Engineer: A lone tryptophan stands out in this site on an OmpH family outer membrane protein from Spirochaetota. The target sequence is: MKKITAALIFLVSAAFFAGAEQLTRVGVIDLSAIVSSYFKESQAWREVDDMSQQFEAEKQSILNEIDQLEYRKIDARNRGNDNEALRLDNEIFNRKNYLQEFTRIKSSQISKKKDSLLESPTFLAELLTEIQYIAETKGFSLILRSKDPDLLWWNQEVDVTNDVLKRLREKSGKR

The starting minibinder, 73 residues long, is: MNYSEANAKVQELQYRYLKVAVEATFKKEFGDLTEEEEEEVKKEEDYLADEILQAKIEKQRLKEEEEEEEEEE

Structure prediction before any mutation:
Amino acid sequence: MKKITAALIFLVSAAFFAGAEQLTRVGVIDLSAIVSSYFKESQAWREVDDMSQQFEAEKQSILNEIDQLEYRKIDARNRGNDNEALRLDNEIFNRKNYLQEFTRIKSSQISKKKDSLLESPTFLAELLTEIQYIAETKGFSLILRSKDPDLLWWNQEVDVTNDVLKRLREKSGKR
Amino acid sequence: MNYSEANAKVQELQYRYLKVAVEATFKKEFGDLTEEEEEEVKKEEDYLADEILQAKIEKQRLKEEEEEEEEEE
Repeated sequence: MKKITAALIFLVSAAFFAGAEQLTRVGVIDLSAIVSSYFKESQAWREVDDMSQQFEAEKQSILNEIDQLEYRKIDARNRGNDNEALRLDNEIFNRKNYLQEFTRIKSSQISKKKDSLLESPTFLAELLTEIQYIAETKGFSLILRSKDPDLLWWNQEVDVTNDVLKRLREKSGKR
Repeated sequence: MNYSEANAKVQELQYRYLKVAVEATFKKEFGDLTEEEEEEVKKEEDYLADEILQAKIEKQRLKEEEEEEEEEE
């Protein structure tokens, strides 16, 4: 009776531990690194970046024009030329209104272009496929984000970030 | 529900989780994500993470049932 009971307890315990070990093979991935590297290397992002740089350059140019007009208005008043000061004041008002509308429109256009980068399901589907492929090839049951604050430690060998990114680059044709 | 259907459910939930996580990550890297939006994203991620875990447990249970039926036959 006691020997049979002990054997049953041992067999059940061994089965429990074996199952738990298979469930604990966990990988980690850095989504920020994947998103940053993938999109910063894309032609579509270079177009967004060019739009943003052109917007900032034109915005700064308009600000500089306003500053010069303000300076000329002050100079005209110091010379007693009230008609020129009034003309410059109207021009400053018009340029400030233009700047406000230009900023609103360009910011919206840039935002819409950025959003369009994520509208294609192709990247998300490919990313999920490559995560699954790497996890299956390396025998992971679960993959977590490496920047999760609850994740305190992981071995470099379970970090699949570079493997996934390499495969995404190979399939995208944007190499 | 069978194993194939459970597997499809896991894949659907993983896609939804990945979509939420990638969109939030993109906004953090290339745009703006307010603290309120970040909290909403975290809540959605936590919900989907729990749903994925439950779906994977059910998928594994169904796999074991199918293996037992094959051994009996």

How do they meet?

Analyst: Every structure and outcome here is computed, not measured. That tryptophan, target W45, meets binder F30 at the end of helix 1. Along the same helix, binder Y15, L18, V22, T25 and F26 cover a largely helical, hydrophobic surface that includes target L31, V35, F39, L118, L124 and L128. From helix 2, binder E45 forms a salt bridge with target R145.

Engineer: What happens with A21M and F30H together?

Analyst: This variant underperforms the start in silico. Binder A21 originally grazes target L31 and R145, while binder F30 lies against target S36, F39, K40 and W45, with a backbone hydrogen bond to K114. The variant cannot be placed reliably, so there are no new contacts to read, and neither mutation can be blamed alone.

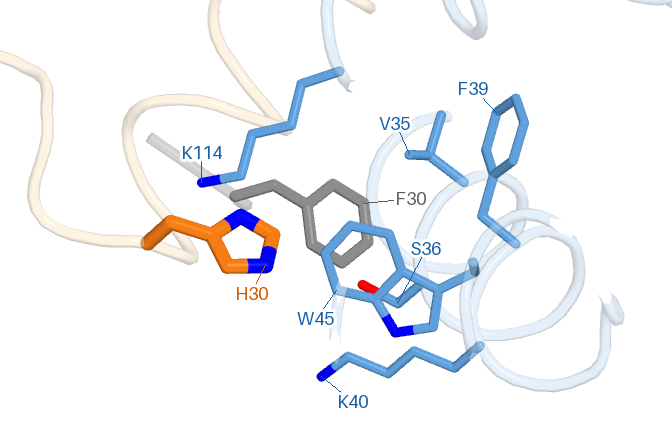
Binder F30H near target F39, K40 and W45, with the old side chain gray, the new one orange and target residues blue. The close-ups each come from a single predicted structure, whose polar contacts are dashed; only those that persist from model to model count as bonds in the text.

Engineer: And F30L by itself?

Analyst: It also underperforms in silico, and no dependable complex emerges. Leucine is still hydrophobic, which suggests that the patch around target F39 and W45 favors the size or flat face of phenylalanine. The start remains the working design.

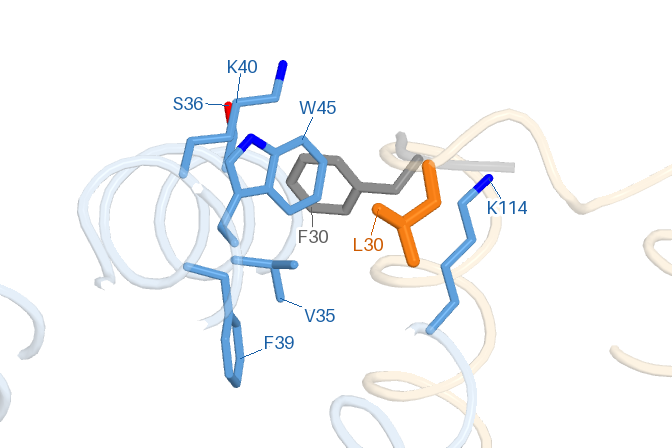
Binder F30L beside target S36, F39, K40 and W45.

Engineer: What about E29L, one position earlier?

Analyst: That outperforms the start in silico and becomes the working design. The glutamate only skims target S32 and S36, whereas leucine rests against target V35, S36 and W45, plausibly extending the hydrophobic interface. Binder F30 shifts too, leaving target S36, F39 and K40 to lie against V48 and K114, and binder D32, in the loop, gains a salt bridge with target K114.

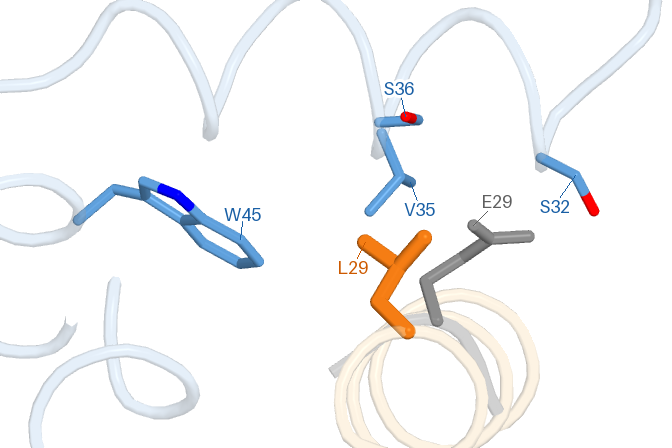
Binder E29L with target S32, V35, S36 and W45.

Engineer: How does E35P in helix 2 fare?

Analyst: It comes out about level in silico and is not kept. Neither glutamate nor proline holds a steady contact with the target there, which probably explains the indifference.

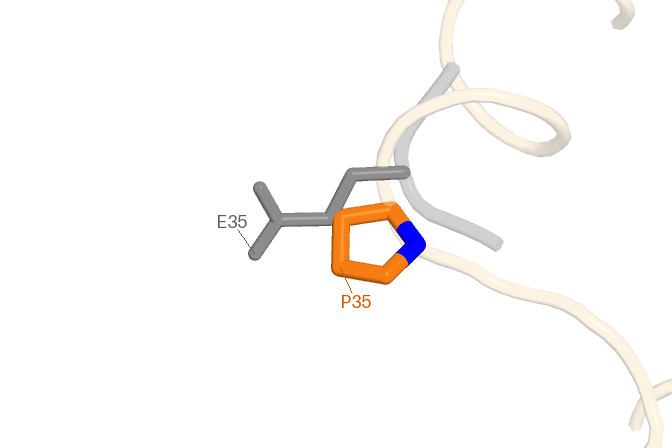
Binder E35P, with no target residue near enough to draw.

Engineer: Back on helix 1, what does L18Y do?

Analyst: In silico, it underperforms the working design. The leucine nestles among target L31, L127 and L128. Tyrosine keeps target L31 and L128 but trades L127 for I131, and binder Y15 loses target A125. A longer ring with a polar tip seems a poorer fit for this leucine cluster.

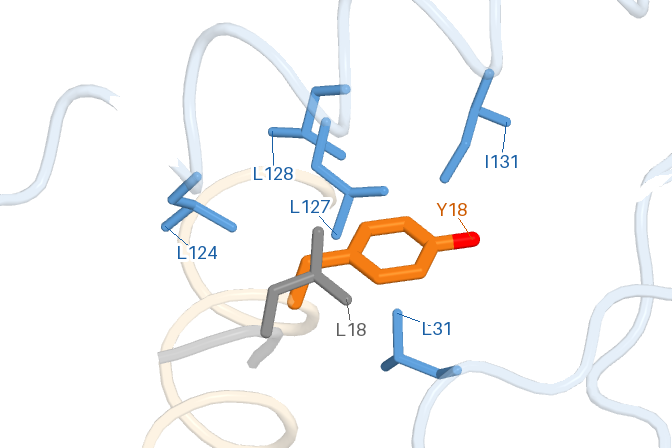
Binder L18Y among target L31, L127, L128 and I131.

Engineer: And L18K?

Analyst: Lysine underperforms by a wide margin in silico. Where leucine sits against target L31, L127 and L128, this variant has no trustworthy placement at all. The likely cause is the cost of burying a charge among nonpolar side chains.

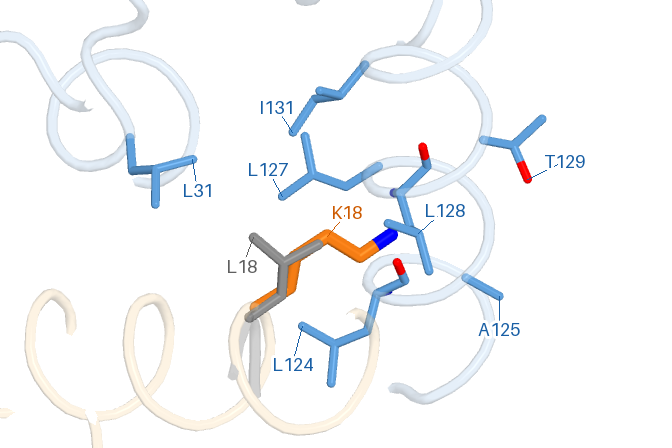
Binder L18K, laid onto the earlier design's pose, near target L31, L127 and L128.

Engineer: What comes of pairing E23Y with F26W?

Analyst: The pair underperforms in silico. Binder position 23 touches target L118 either way, and the tryptophan keeps phenylalanine's contacts with target F39, W45, L117 and L118 while adding V35 and K114. However, binder F30 slips from target V48 back toward K40, and binder D32 loses its salt bridge. The larger ring may displace its neighbors, though the two mutations are not separated.

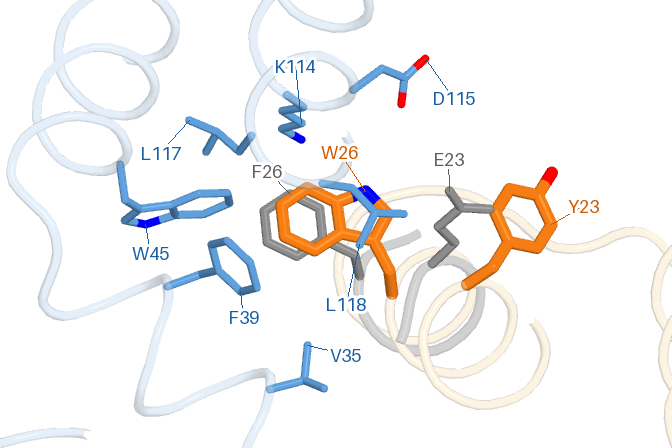
Binder F26W and E23Y with target F39, W45, K114 and L118.

Engineer: How about T25I?

Analyst: This one outperforms the working design in silico and is carried forward alongside E29L. Threonine touches target S32 and V35, and isoleucine keeps both while reaching target L31, although binder Y15 loses target A125. Both side chains are beta-branched, so the gain probably comes from replacing a hydroxyl with more hydrocarbon beside nonpolar residues.

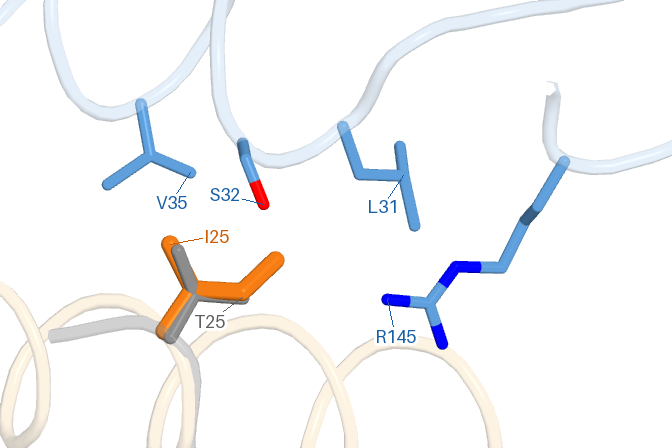
Binder T25I beside target L31, S32 and V35.

Engineer: What does Q11Y do, earlier in that helix?

Analyst: It roughly matches the working design in silico, so glutamine stays. A hydrogen bond to target Q132 gives way to packing against target L128, and binder Y15 regains target A125. The exchange appears to be an even one.

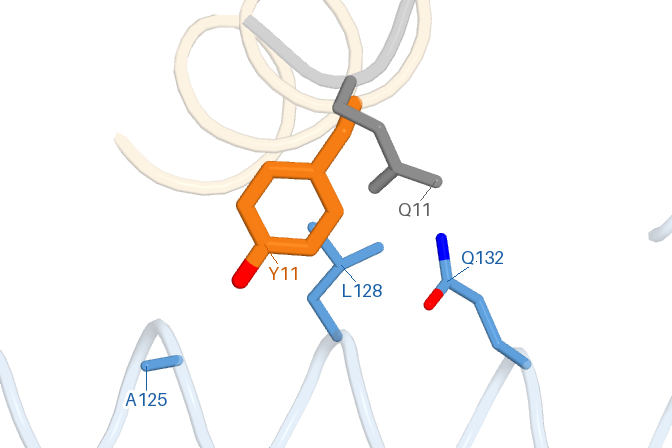
Binder Q11Y near target A125, L128 and Q132.

Engineer: Suppose L29E restores the original glutamate?

Analyst: The reversal underperforms in silico. Glutamate finds a salt bridge with target K40 but gives up leucine's packing against target V35, S36 and W45. Binder F26 also loses target L117, and the bridge from binder D32 to target K114 breaks. The new charge pair apparently cannot repay those losses.

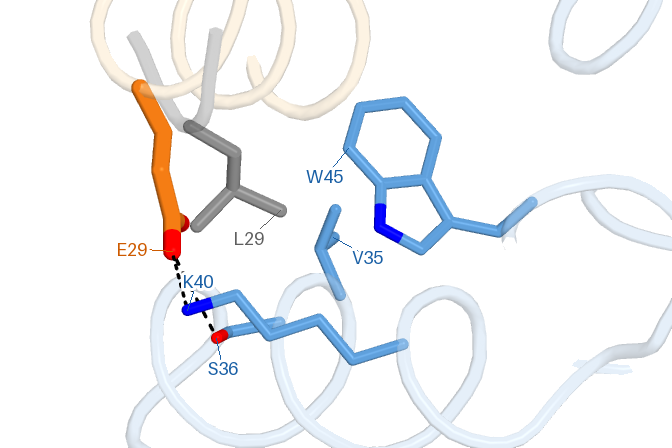
Binder L29E with target V35, S36, K40 and W45.

Engineer: What about A21Q with V22I?

Analyst: Together they underperform heavily in silico. Glutamine presses against target L31, which alanine only brushes. Isoleucine keeps valine's contacts with target V35 and L124, but exchanges F123 for L31 and L127. Meanwhile binder Y17 loses its hydrogen bond and packing with target R145, and binder L18 loses target I131. Extra bulk may shift the helix, but either mutation could be responsible.

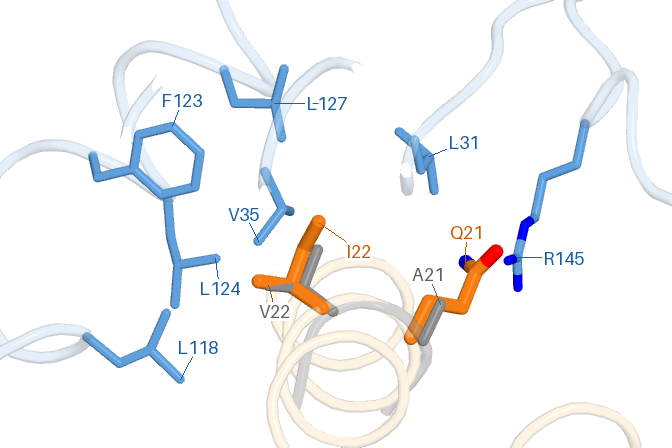
Binder V22I and A21Q among target L31, V35, F123, L124 and R145.

Engineer: How does F30E compare?

Analyst: It underperforms the working design in silico. Phenylalanine lies against target W45, V48 and K114. Glutamate still touches target W45 and K114, adding a salt bridge to the latter and a hydrogen bond to S52, but it loses V48 and approaches the like charge of target D49. Binder L29 also loses target V35. Repulsion and reduced hydrophobic cover probably outweigh the polar gains.

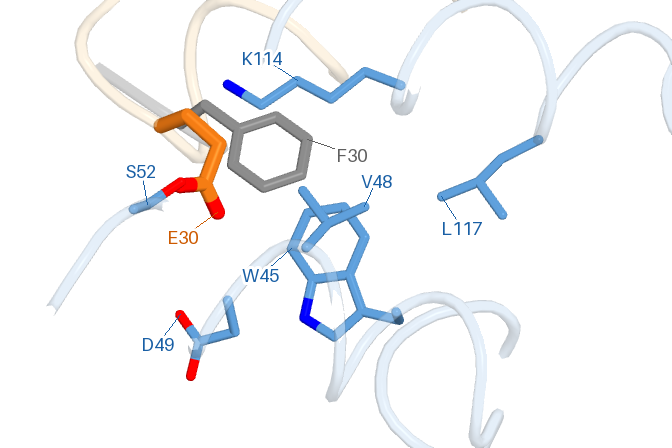
Binder F30E near target W45, V48, D49, S52 and K114.

Engineer: And L29K?

Analyst: In silico, that underperforms as well. Lysine hydrogen bonds to target S36 in place of leucine's packing against target V35, S36 and W45, though binder F26 picks up target W45. With both charges trailing leucine, this position seems to prefer a nonpolar side chain.

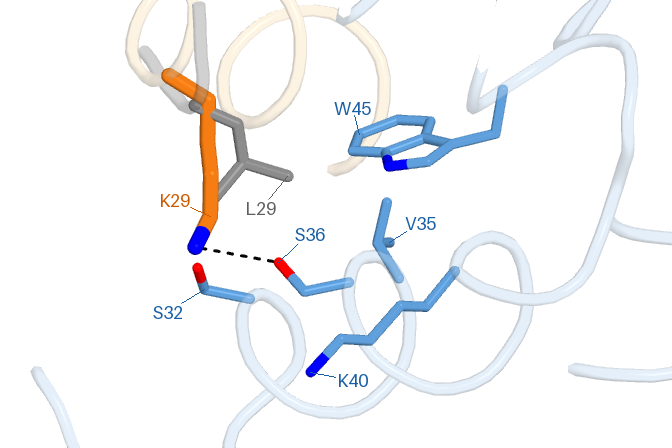
Binder L29K with target V35, S36, K40 and W45.

Engineer: What follows from two charge reversals, E23R and K42D?

Analyst: The result is essentially a tie in silico, and neither is kept. Arginine swaps glutamate's hydrogen bond to target S120 for contact with target L118. On helix 2, binder K42 has no lasting target contact, whereas the aspartate forms a salt bridge with target K147, as does binder E45. Small packing changes elsewhere run both ways, and the contacts do not explain why the added bridges bring no gain.

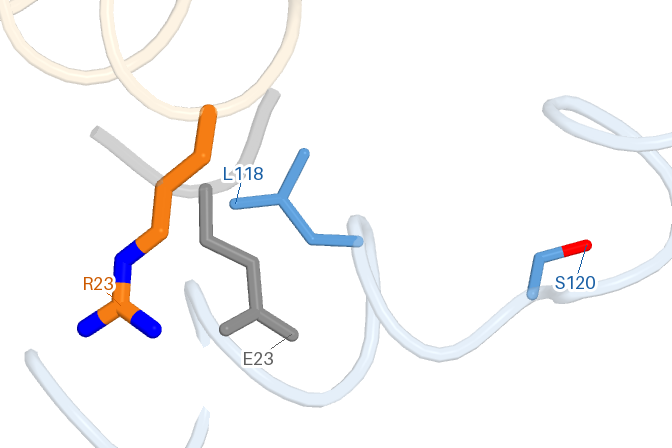
Binder E23R beside target L118 and S120.

Engineer: What about Y15L together with F26L?

Analyst: The variant outperforms the working design in silico, and both mutations are kept. At binder position 15, leucine retains tyrosine's contact with target L124 and adds L128. At position 26, leucine keeps target F39 and L118, gains V35, and releases K114 and L117. Binder F30 now reaches target L117, while binder L18 loses target I131 and binder L29 loses target V35. Smaller side chains may let the helix settle more comfortably, but the credit belongs to the pair.

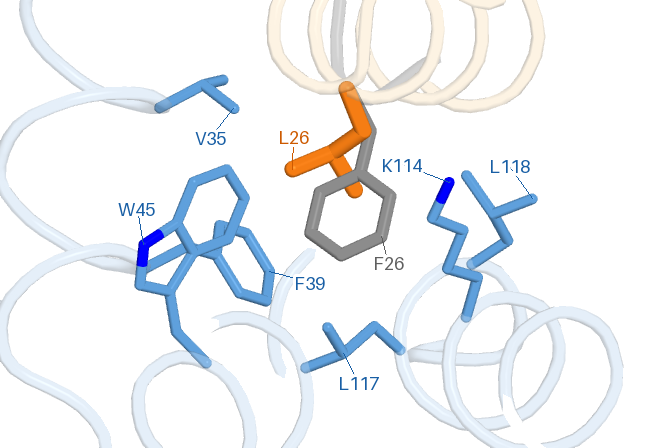
Binder F26L among target V35, F39, L117 and L118.

Engineer: And A21I alone?

Analyst: It underperforms in silico. Isoleucine makes fuller contact with target L31 and R145 than alanine does, but binder Y17 loses its hydrogen bond to that arginine. Every variant that enlarges binder position 21 falls behind, which suggests limited room, though only this one isolates the position.

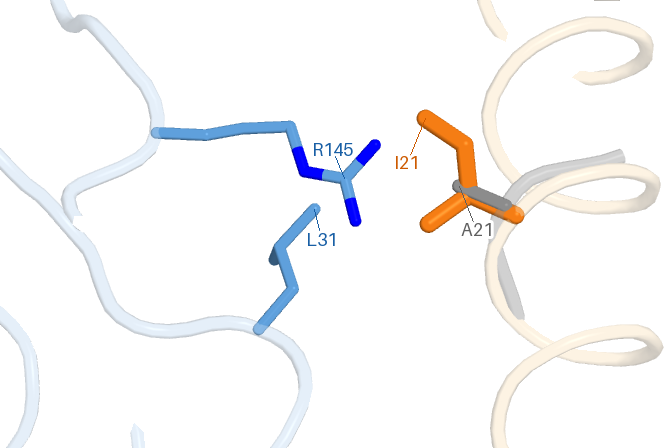
Binder A21I with target L31 and R145.

Engineer: Which design is best overall?

Analyst: The one carrying Y15L, T25I, F26L and E29L, which far outperforms the start in silico and has a confidently predicted interface. Its sequence is: MNYSEANAKVQELQLRYLKVAVEAILKKLFGDLTEEEEEEVKKEEDYLADEILQAKIEKQRLKEEEEEEEEEE

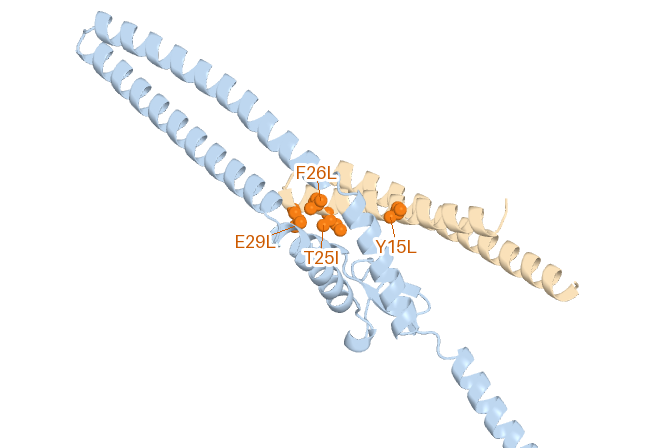
The whole final complex, with the target pale blue, the binder pale orange and the side chains that differ from the start as orange spheres.

Engineer: So what does this target want from a binder?

Analyst: The predictions favor a helix with a continuous, mostly aliphatic face. Binder L15, L18 and V22 cover the cluster of target L31, F123, L124, L127 and L128. Binder I25 and L26 continue across target V35, F39 and L118, although the leucines at 15 and 26 are supported only as a pair. At the end of the helix, a nonpolar L29 and an aromatic F30 on the binder both meet target W45.

Polar contacts border that face in the model: binder Q14 with target Q132, binder Y17 and E45 with target R145, and binder D32 with target K114. The predictions favor keeping binder position 21 small, and they disfavor charge at 18, 29 or 30, tyrosine at 18, and the combination of tyrosine at 23 with tryptophan at 26. They give no advantage to a new salt bridge or hydrogen bond that comes at the expense of the hydrophobic face.